Client: My target is 5-hydroxyisourate hydrolase, an enzyme of uric acid breakdown. The site is a patch of strands and neighboring loops, including the chain's C-terminal end.

Target: MSISTHVLDTMRGTPAAGLGVSLHRREPDGDWKEVAQAETDSDGRVGEMTNDELEPAEYRLEFDTRPYFERSGLSAFYPSVLVVFSFEGGHLHVPLLLTAYGYTTYKGT

Starting minibinder: SPYLTPEQERQIARTLMRLFFQGIPEENVDRTARFQLEDLPGERLSPAEILAEARRMVAEHRAVYEAIAARGGTLADFERALQ

Structure prediction before any mutation:
């Protein structure tokens, strides 16, 4: 059971490699707890955010987008991108299409 | 599309149209279509299938974009028609 992502830099038409991604679980008290940290590979992918079993819950991916753009000398509008979703088990793929000033996300397969 | 559900098709269409209206170069629109075709279909497509399908979808949506833009329309006009 796993959560994966794939990030494309749409301005350059290239995978967004070396982009930090963290996964958080919503706790019963309403706070978020970090449960995994990864970095996109040369193809812009994180194949599994964690090897641990993930319980069904609300989760949040946090994409560390500003440092990614700043390494290229670009000023990014968003400090980071946060995507919240329900995880019910199995495999969940959450792609991100990214520019310095906008983004699109959707449920992948 | 033989590879996509109607909802997946709408999702790709919406993405490509957004990129066209943002002035993103067509080669990057094509790259984005290929990216989504790697990630959305329930069955993994071959590289040849991805390339052909991306090319088809980009050409189709370029034509739609040009028609809307020629009459001074916007992305919102496309999104209303999609619903």
């Amino acid at each position: 059971m796993s959560i994966s992502t794939h990030v494309l830099d749409t301005m350059r038409g290239t995978p967004a490699a070396g982009l930090g991604v963290s996964l958080h679980r919503r706790e019963p008290d309403g706070d978020w707890k970090e449960v995994a940290q990864a970095e996109t590979d040369s193809d812009g992918r994180v194949g599994e955010m964690t090897n641990d079993e993930l319980e069904p819950a609300e989760y949040r991916l946090e994409f560390d987008t500003r440092p990614y753009f700043e390494r290229s000398g670009l000023s990014a509008f968003y400090p980071s991108v946060l995507v919240v979703f329900s995880f019910e088990g199995g495999h969940l793929h959450v792609p991100l299409l990214l520019t310095a000033y906008g983004y699109t996300t959707y449920k992948g397969t | 599309s033989p590879y996509l559900t109607p909802e997946q098709e709408r999702q790709i269409a919406r993405t490509l149209m957004r990129l066209f209206f943002q002035g993103i170069p067509e080669e990057n629109v094509d790259r984005t279509a290929r990216f989504q075709l790697e990630d959305l279909p329930g069955e993994r497509l071959s590289p040849a299938e991805i390339l052909a399908e991306a090319r088809r979808m980009v050409a189709e949506h370029r034509a739609v974009y040009e028609a809307i833009a020629a009459r001074g329309g916007t992305l919102a006009d496309f999104e209303r028609a999609l619903q």

Consultant: Every structure and binding outcome we discuss is predicted, not measured. Each candidate modifies the best design so far, the incumbent.

Client: What does F35L+D39K+L40I+G42Y do to binding?

Consultant: It weakens predicted binding, leaving no reliable pose. In the incumbent, Phe35 lies against the target's His6, Val7, Leu8, Pro95 and Leu97. Binder Asp39 hydrogen-bonds to target His93 and Thr109, and binder Leu40 touches target Tyr106. All three change together, so blame is unclear.

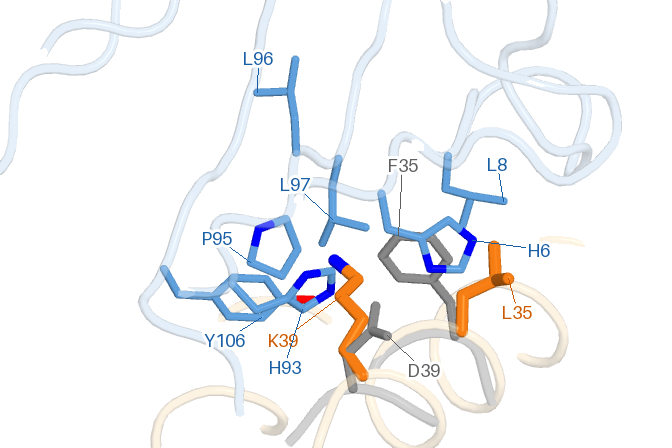
F35L+D39K overlaid on the earlier pose near target His93, Pro95 and Leu97, with old side chains gray, new ones orange and target residues blue. Here and below, any dashes link polar atoms that lie close in one sampled model; some don't hold up in repeat predictions, and the text doesn't count them.

Client: Explain what R18P+F35V does to binding.

Consultant: It impairs modelled binding, and the binder's placement becomes uncertain. Valine probably cannot cover the strand surface under binder Phe35. Binder Arg18 only grazes target Thr104, but proline there could disrupt the first helix.

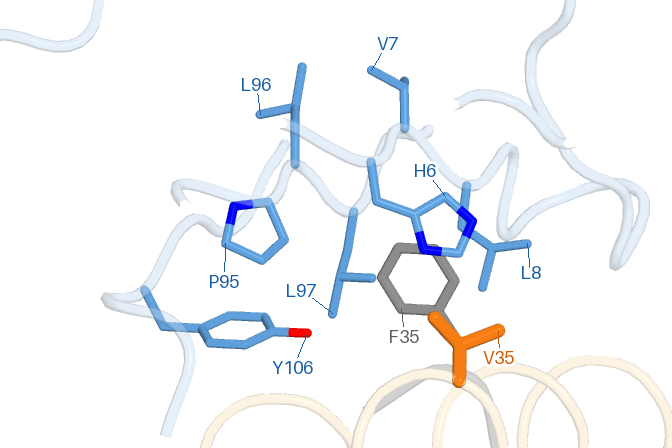
F35V beside target Leu8, Pro95 and Leu97.

Client: Will T15I+R31F+D39Q+L40E let the binder engage the target more strongly?

Consultant: No, less strongly by prediction, with no dependable pose. Phenylalanine lacks the donor groups of binder Arg31, which hydrogen-bonds to the target's Gly13 backbone. Glutamine may upset binder Asp39's hydrogen bonds, and glutamate puts a charge where leucine meets target Tyr106.

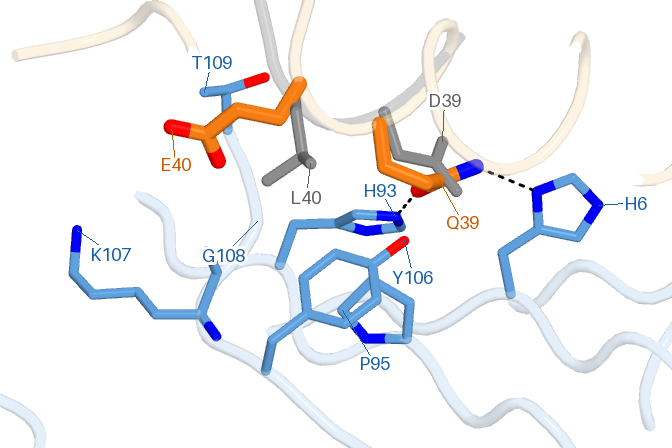
D39Q+L40E near target His93, Tyr106 and Thr109.

Client: What does F35I+G42A do to binding?

Consultant: It weakens computed binding, and no clear arrangement emerges. Binder Gly42 has no lasting target contact, so I suspect isoleucine is a poor substitute for the broad, flat Phe35 ring. Losing glycine's loop flexibility could also matter.

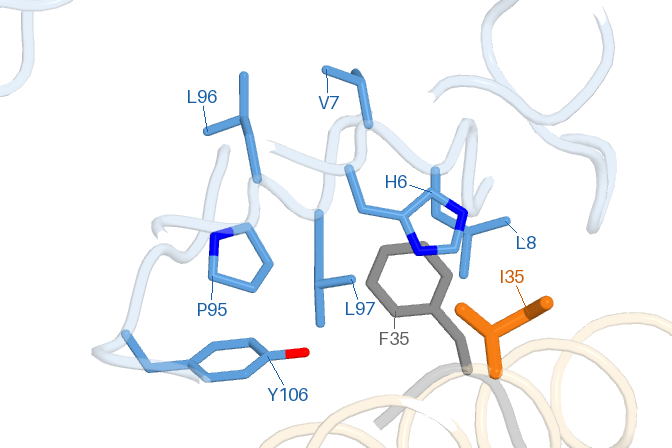
F35I beside target His6, Leu8 and Pro95.

Client: Explain what Q11R+E38M does to binding.

Consultant: It impairs predicted binding, leaving the pose unresolved. Methionine cannot keep binder Glu38's salt bridge to target Arg45, and arginine adds charge where binder Gln11 rests against target Tyr106. Either could contribute. The starting design remains the incumbent.

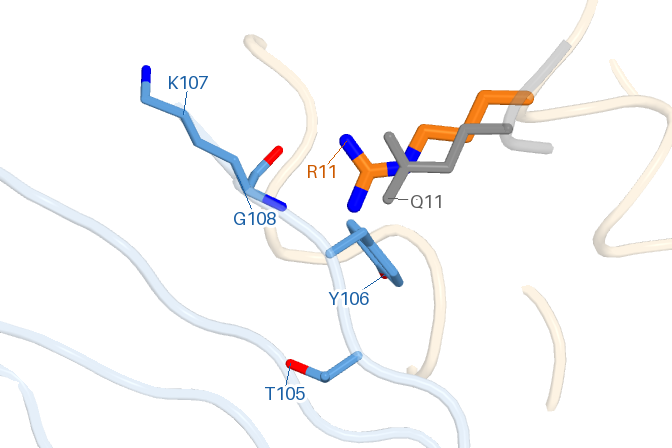
Q11R overlaid on the earlier pose near target Tyr106 and Lys107.

Client: Will T32A+V58R let the binder engage more strongly?

Consultant: Yes, more strongly in the prediction, making this the incumbent. Binder Thr32 sits against target Leu8 and Leu97, whereas alanine only brushes them. Binder Phe35 now reaches target Leu96 and binder Asn28 gains a hydrogen bond to the target's Thr10 backbone, though binder Gln11 loses target Tyr106. A smaller residue may let the second helix settle better, but Arg58, away from the interface in the binder's third helix, could also contribute.

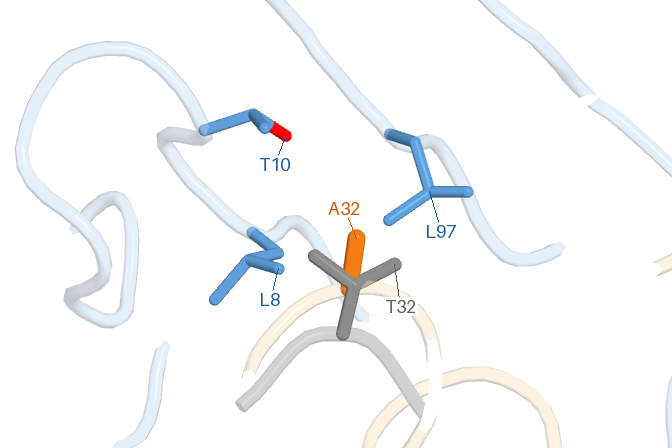
T32A beside target Leu8, Thr10 and Leu97.

Client: What does L19D+R31Y do to binding?

Consultant: It greatly weakens predicted binding, with no trustworthy pose. Binder Leu19 touches target Thr10, and aspartate there may bury a charge. Tyrosine may also fit poorly where the binder's flexible Arg31 lies along target Leu8 and Gly13.

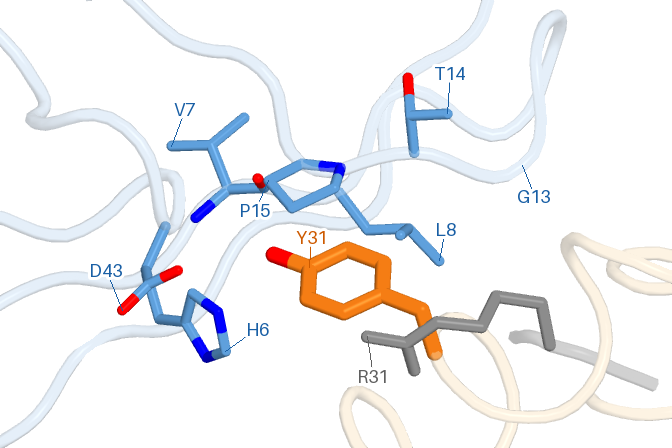
R31Y overlaid on the earlier pose near target Leu8 and Gly13.

Client: Explain what L19Y+Q36I does to binding.

Consultant: It severely impairs modelled binding, and the binder finds no definite placement. Tyrosine may crowd target Thr10. Isoleucine, branched near the backbone, may not reach across target Leu97 and Tyr106 as binder Gln36 does.

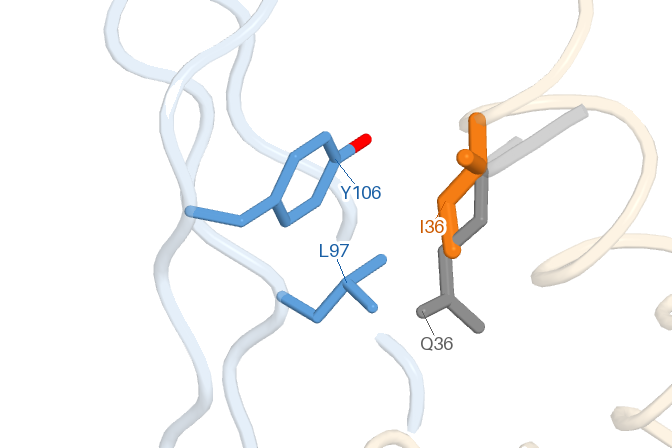
Q36I beside target Leu97 and Tyr106.

Client: Will L19Q+D39S let the binder engage more strongly?

Consultant: No, far less strongly by prediction, and the pose is uncertain. Glutamine makes the contact with target Thr10 more polar. Serine is shorter than binder Asp39, which here touches target Pro95 and pairs backbones with target Thr109. Their effects cannot be separated.

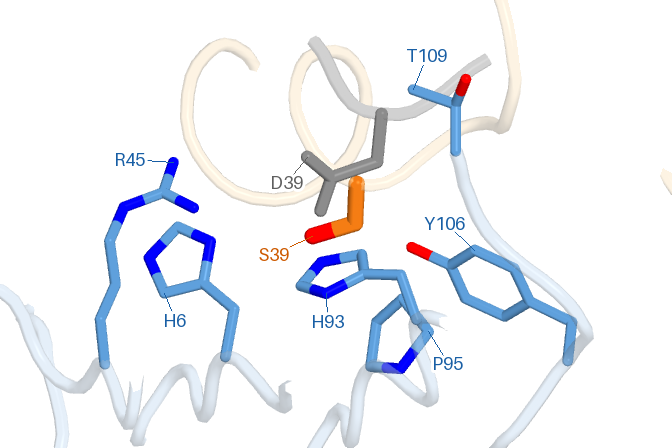
D39S overlaid on the earlier pose near target His93, Pro95 and Thr109.

Client: What does Q11L+R18E+Q36M+H61Y do to binding?

Consultant: It greatly strengthens predicted binding, and all four changes enter the incumbent. Binder Leu11 rests against target Tyr106, where glutamine only grazes target Thr104. Binder Met36 keeps the contacts with target Leu97 and Tyr106, using a flexible, nonpolar chain. Binder Glu18 skims target Thr99 and Thr104, while binder Tyr61 has no steady contact. Better hydrophobic cover around target Tyr106 is a plausible reason, but no single change earns the credit.

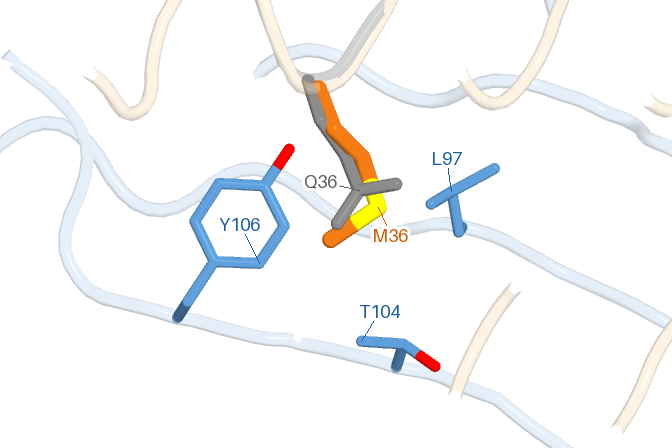
Q36M beside target Leu97, Thr104 and Tyr106.

Client: Explain what A32S+L40F does to binding.

Consultant: It impairs computed binding. Serine keeps alanine's light contacts, and phenylalanine still meets target Tyr106. Binder Asp39 gains packing and a hydrogen bond with that tyrosine but stops packing against target His93. That shift, or a hydroxyl beside the target's leucines, may be the cost.

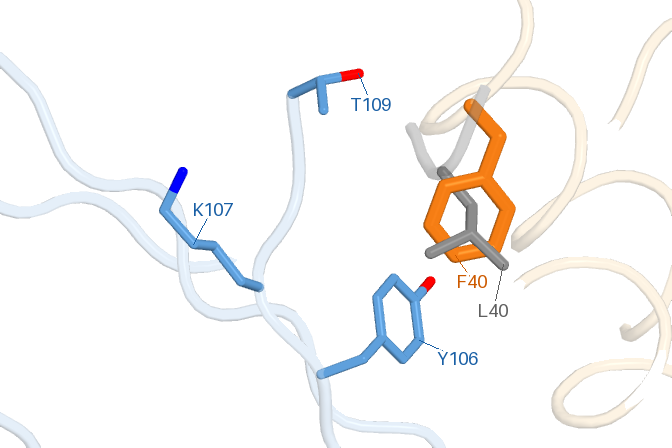
L40F near target Tyr106, Lys107 and Thr109.

Client: Will D39T+L40F+P41A+A48E let the binder engage more strongly?

Consultant: No, about as strongly in the prediction, so the incumbent stays. Binder Thr39 gives up target His93, but hydrogen-bonds to target Tyr106, touches Gly108 and keeps a backbone hydrogen bond to Thr109. Binder Phe40 retains the tyrosine contact, binder Phe35 loses target Leu96, and binder Ala41 and Glu48 make no lasting contact. Gains and losses may cancel.

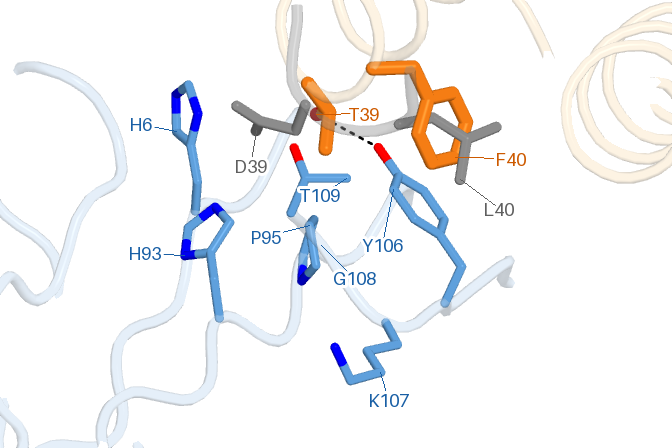
D39T+L40F near target His93, Tyr106, Gly108 and Thr109.

Client: What does A32L+F35L do to binding?

Consultant: It weakens predicted binding and shifts the pose. Binder Leu32 meets target Thr10, Gly13 and Thr14, while binder Leu35 loses the target stretch from Pro95 to Leu97. Despite new contacts elsewhere, binder Asn28 loses its hydrogen bonds to the target's Thr10 and Met11 backbone. Extra bulk at one position and a missing ring at the other probably displace the helix.

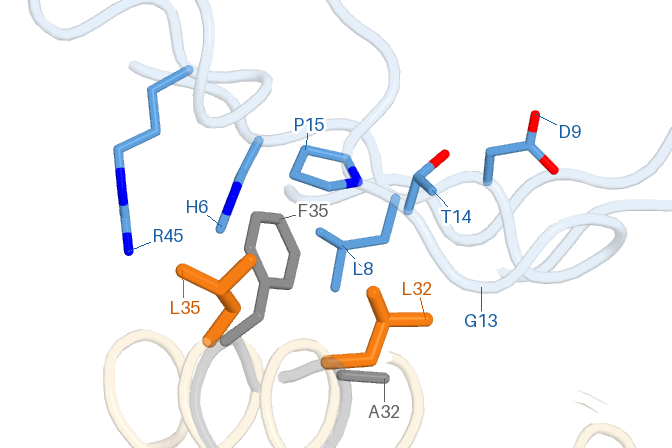
A32L+F35L near target His6, Leu8 and Gly13, with the old binder overlaid on the new pose.

Client: Explain what T15D+E18S+Q22Y+D39S does to binding.

Consultant: It sharply impairs modelled binding, leaving no credible pose. It replaces binder Gln22 and Asp39, which hydrogen-bond to target Thr99 and His93 respectively, and introduces a charge at binder position 15, near the target's nonpolar Leu97. Any of these could hurt.

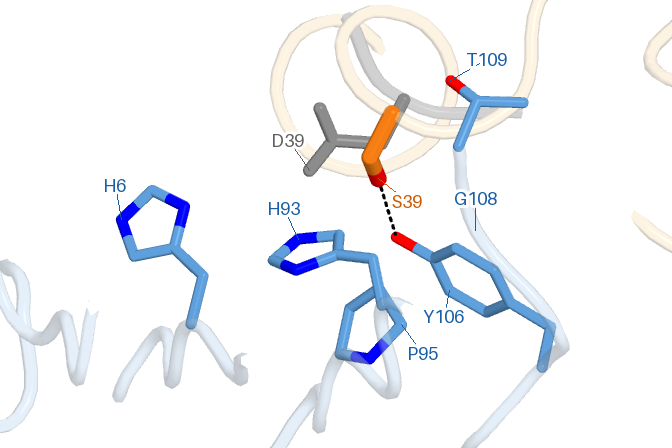
D39S near target His93, Tyr106 and Thr109.

Client: Will L11F+R31K let the binder engage more strongly?

Consultant: No, predicted binding holds steady, and the incumbent stays. Binder Phe11 keeps target Tyr106 and adds Thr104. Binder Lys31 trades packing against target Leu8 for contact with target Gly13, including a hydrogen bond to its backbone. Both changes preserve side-chain character, which may explain the tolerance.

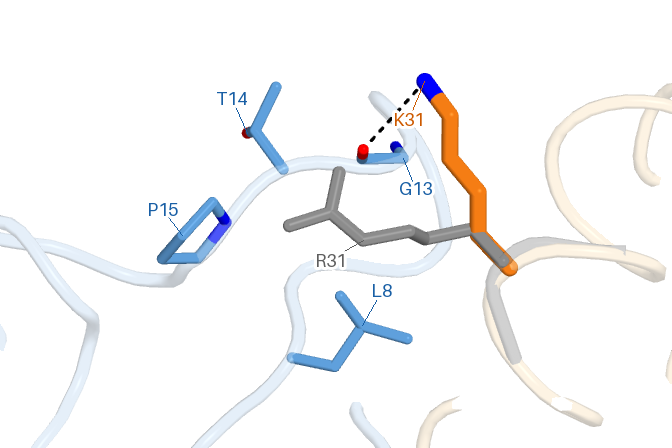
R31K beside target Leu8 and Gly13.

Client: What does V64I+I68L do to binding?

Consultant: It strengthens predicted binding, giving a new incumbent. Both positions lie in the binder's third helix, with no steady target contact before or after, so contacts do not explain the gain. Better internal packing is one possibility.

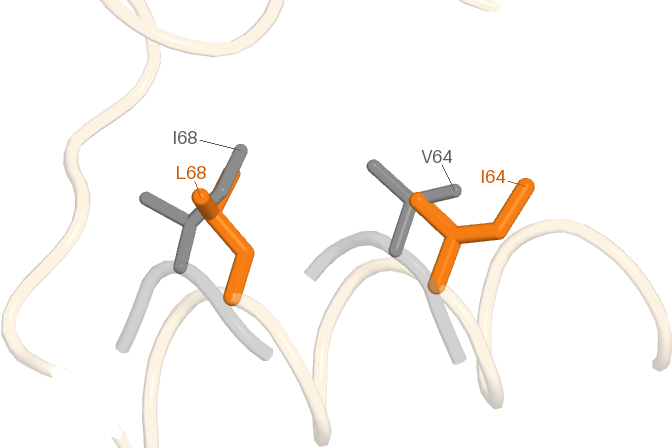
V64I+I68L, with no target residue close enough to be drawn.

Client: Which design comes out best overall?

Consultant: That one, carrying Q11L+R18E+T32A+Q36M+V58R+H61Y+V64I+I68L. Its predicted binding is far better than the start's, and its interface is confidently modelled.

Final design: SPYLTPEQERLIARTLMELFFQGIPEENVDRAARFMLEDLPGERLSPAEILAEARRMRAEYRAIYEALAARGGTLADFERALQ

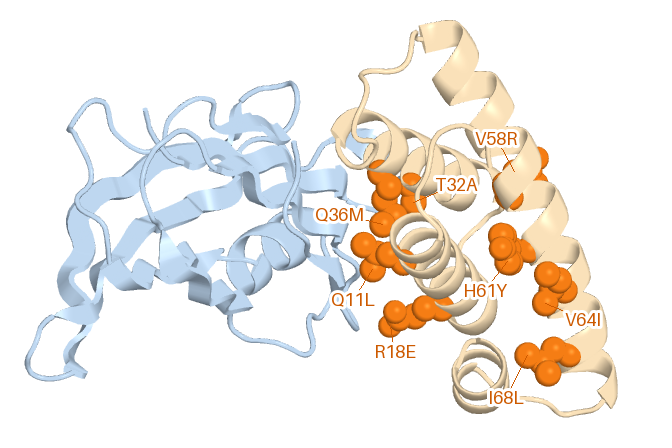
The final complex, with the target pale blue, the binder pale orange and side chains that differ from the start as orange spheres.

Client: So what does this target want from a binder?

Consultant: The predictions favor an aromatic ring at binder position 35, spanning the target's strands from His6 to Leu8 and Pro95 to Leu97, with a small alanine nearby at binder position 32. They favor nonpolar side chains around target Tyr106, supplied by binder Leu11, Met36 and Leu40. Polar binder residues secure the edges: Asn28 bonds to the target's Thr10 and Met11 backbone, Gln22 to target Thr99, and Asp39 to target His93 and Thr109, although threonine is tolerated there in one combination. Binder position 31 suits a long, flexible arginine or lysine.

They argue against aliphatic replacements for binder Phe35, enlarging Ala32, rings at position 31, and polar or charged replacements for Leu19. Because the changes always come in groups, each preference remains an inference.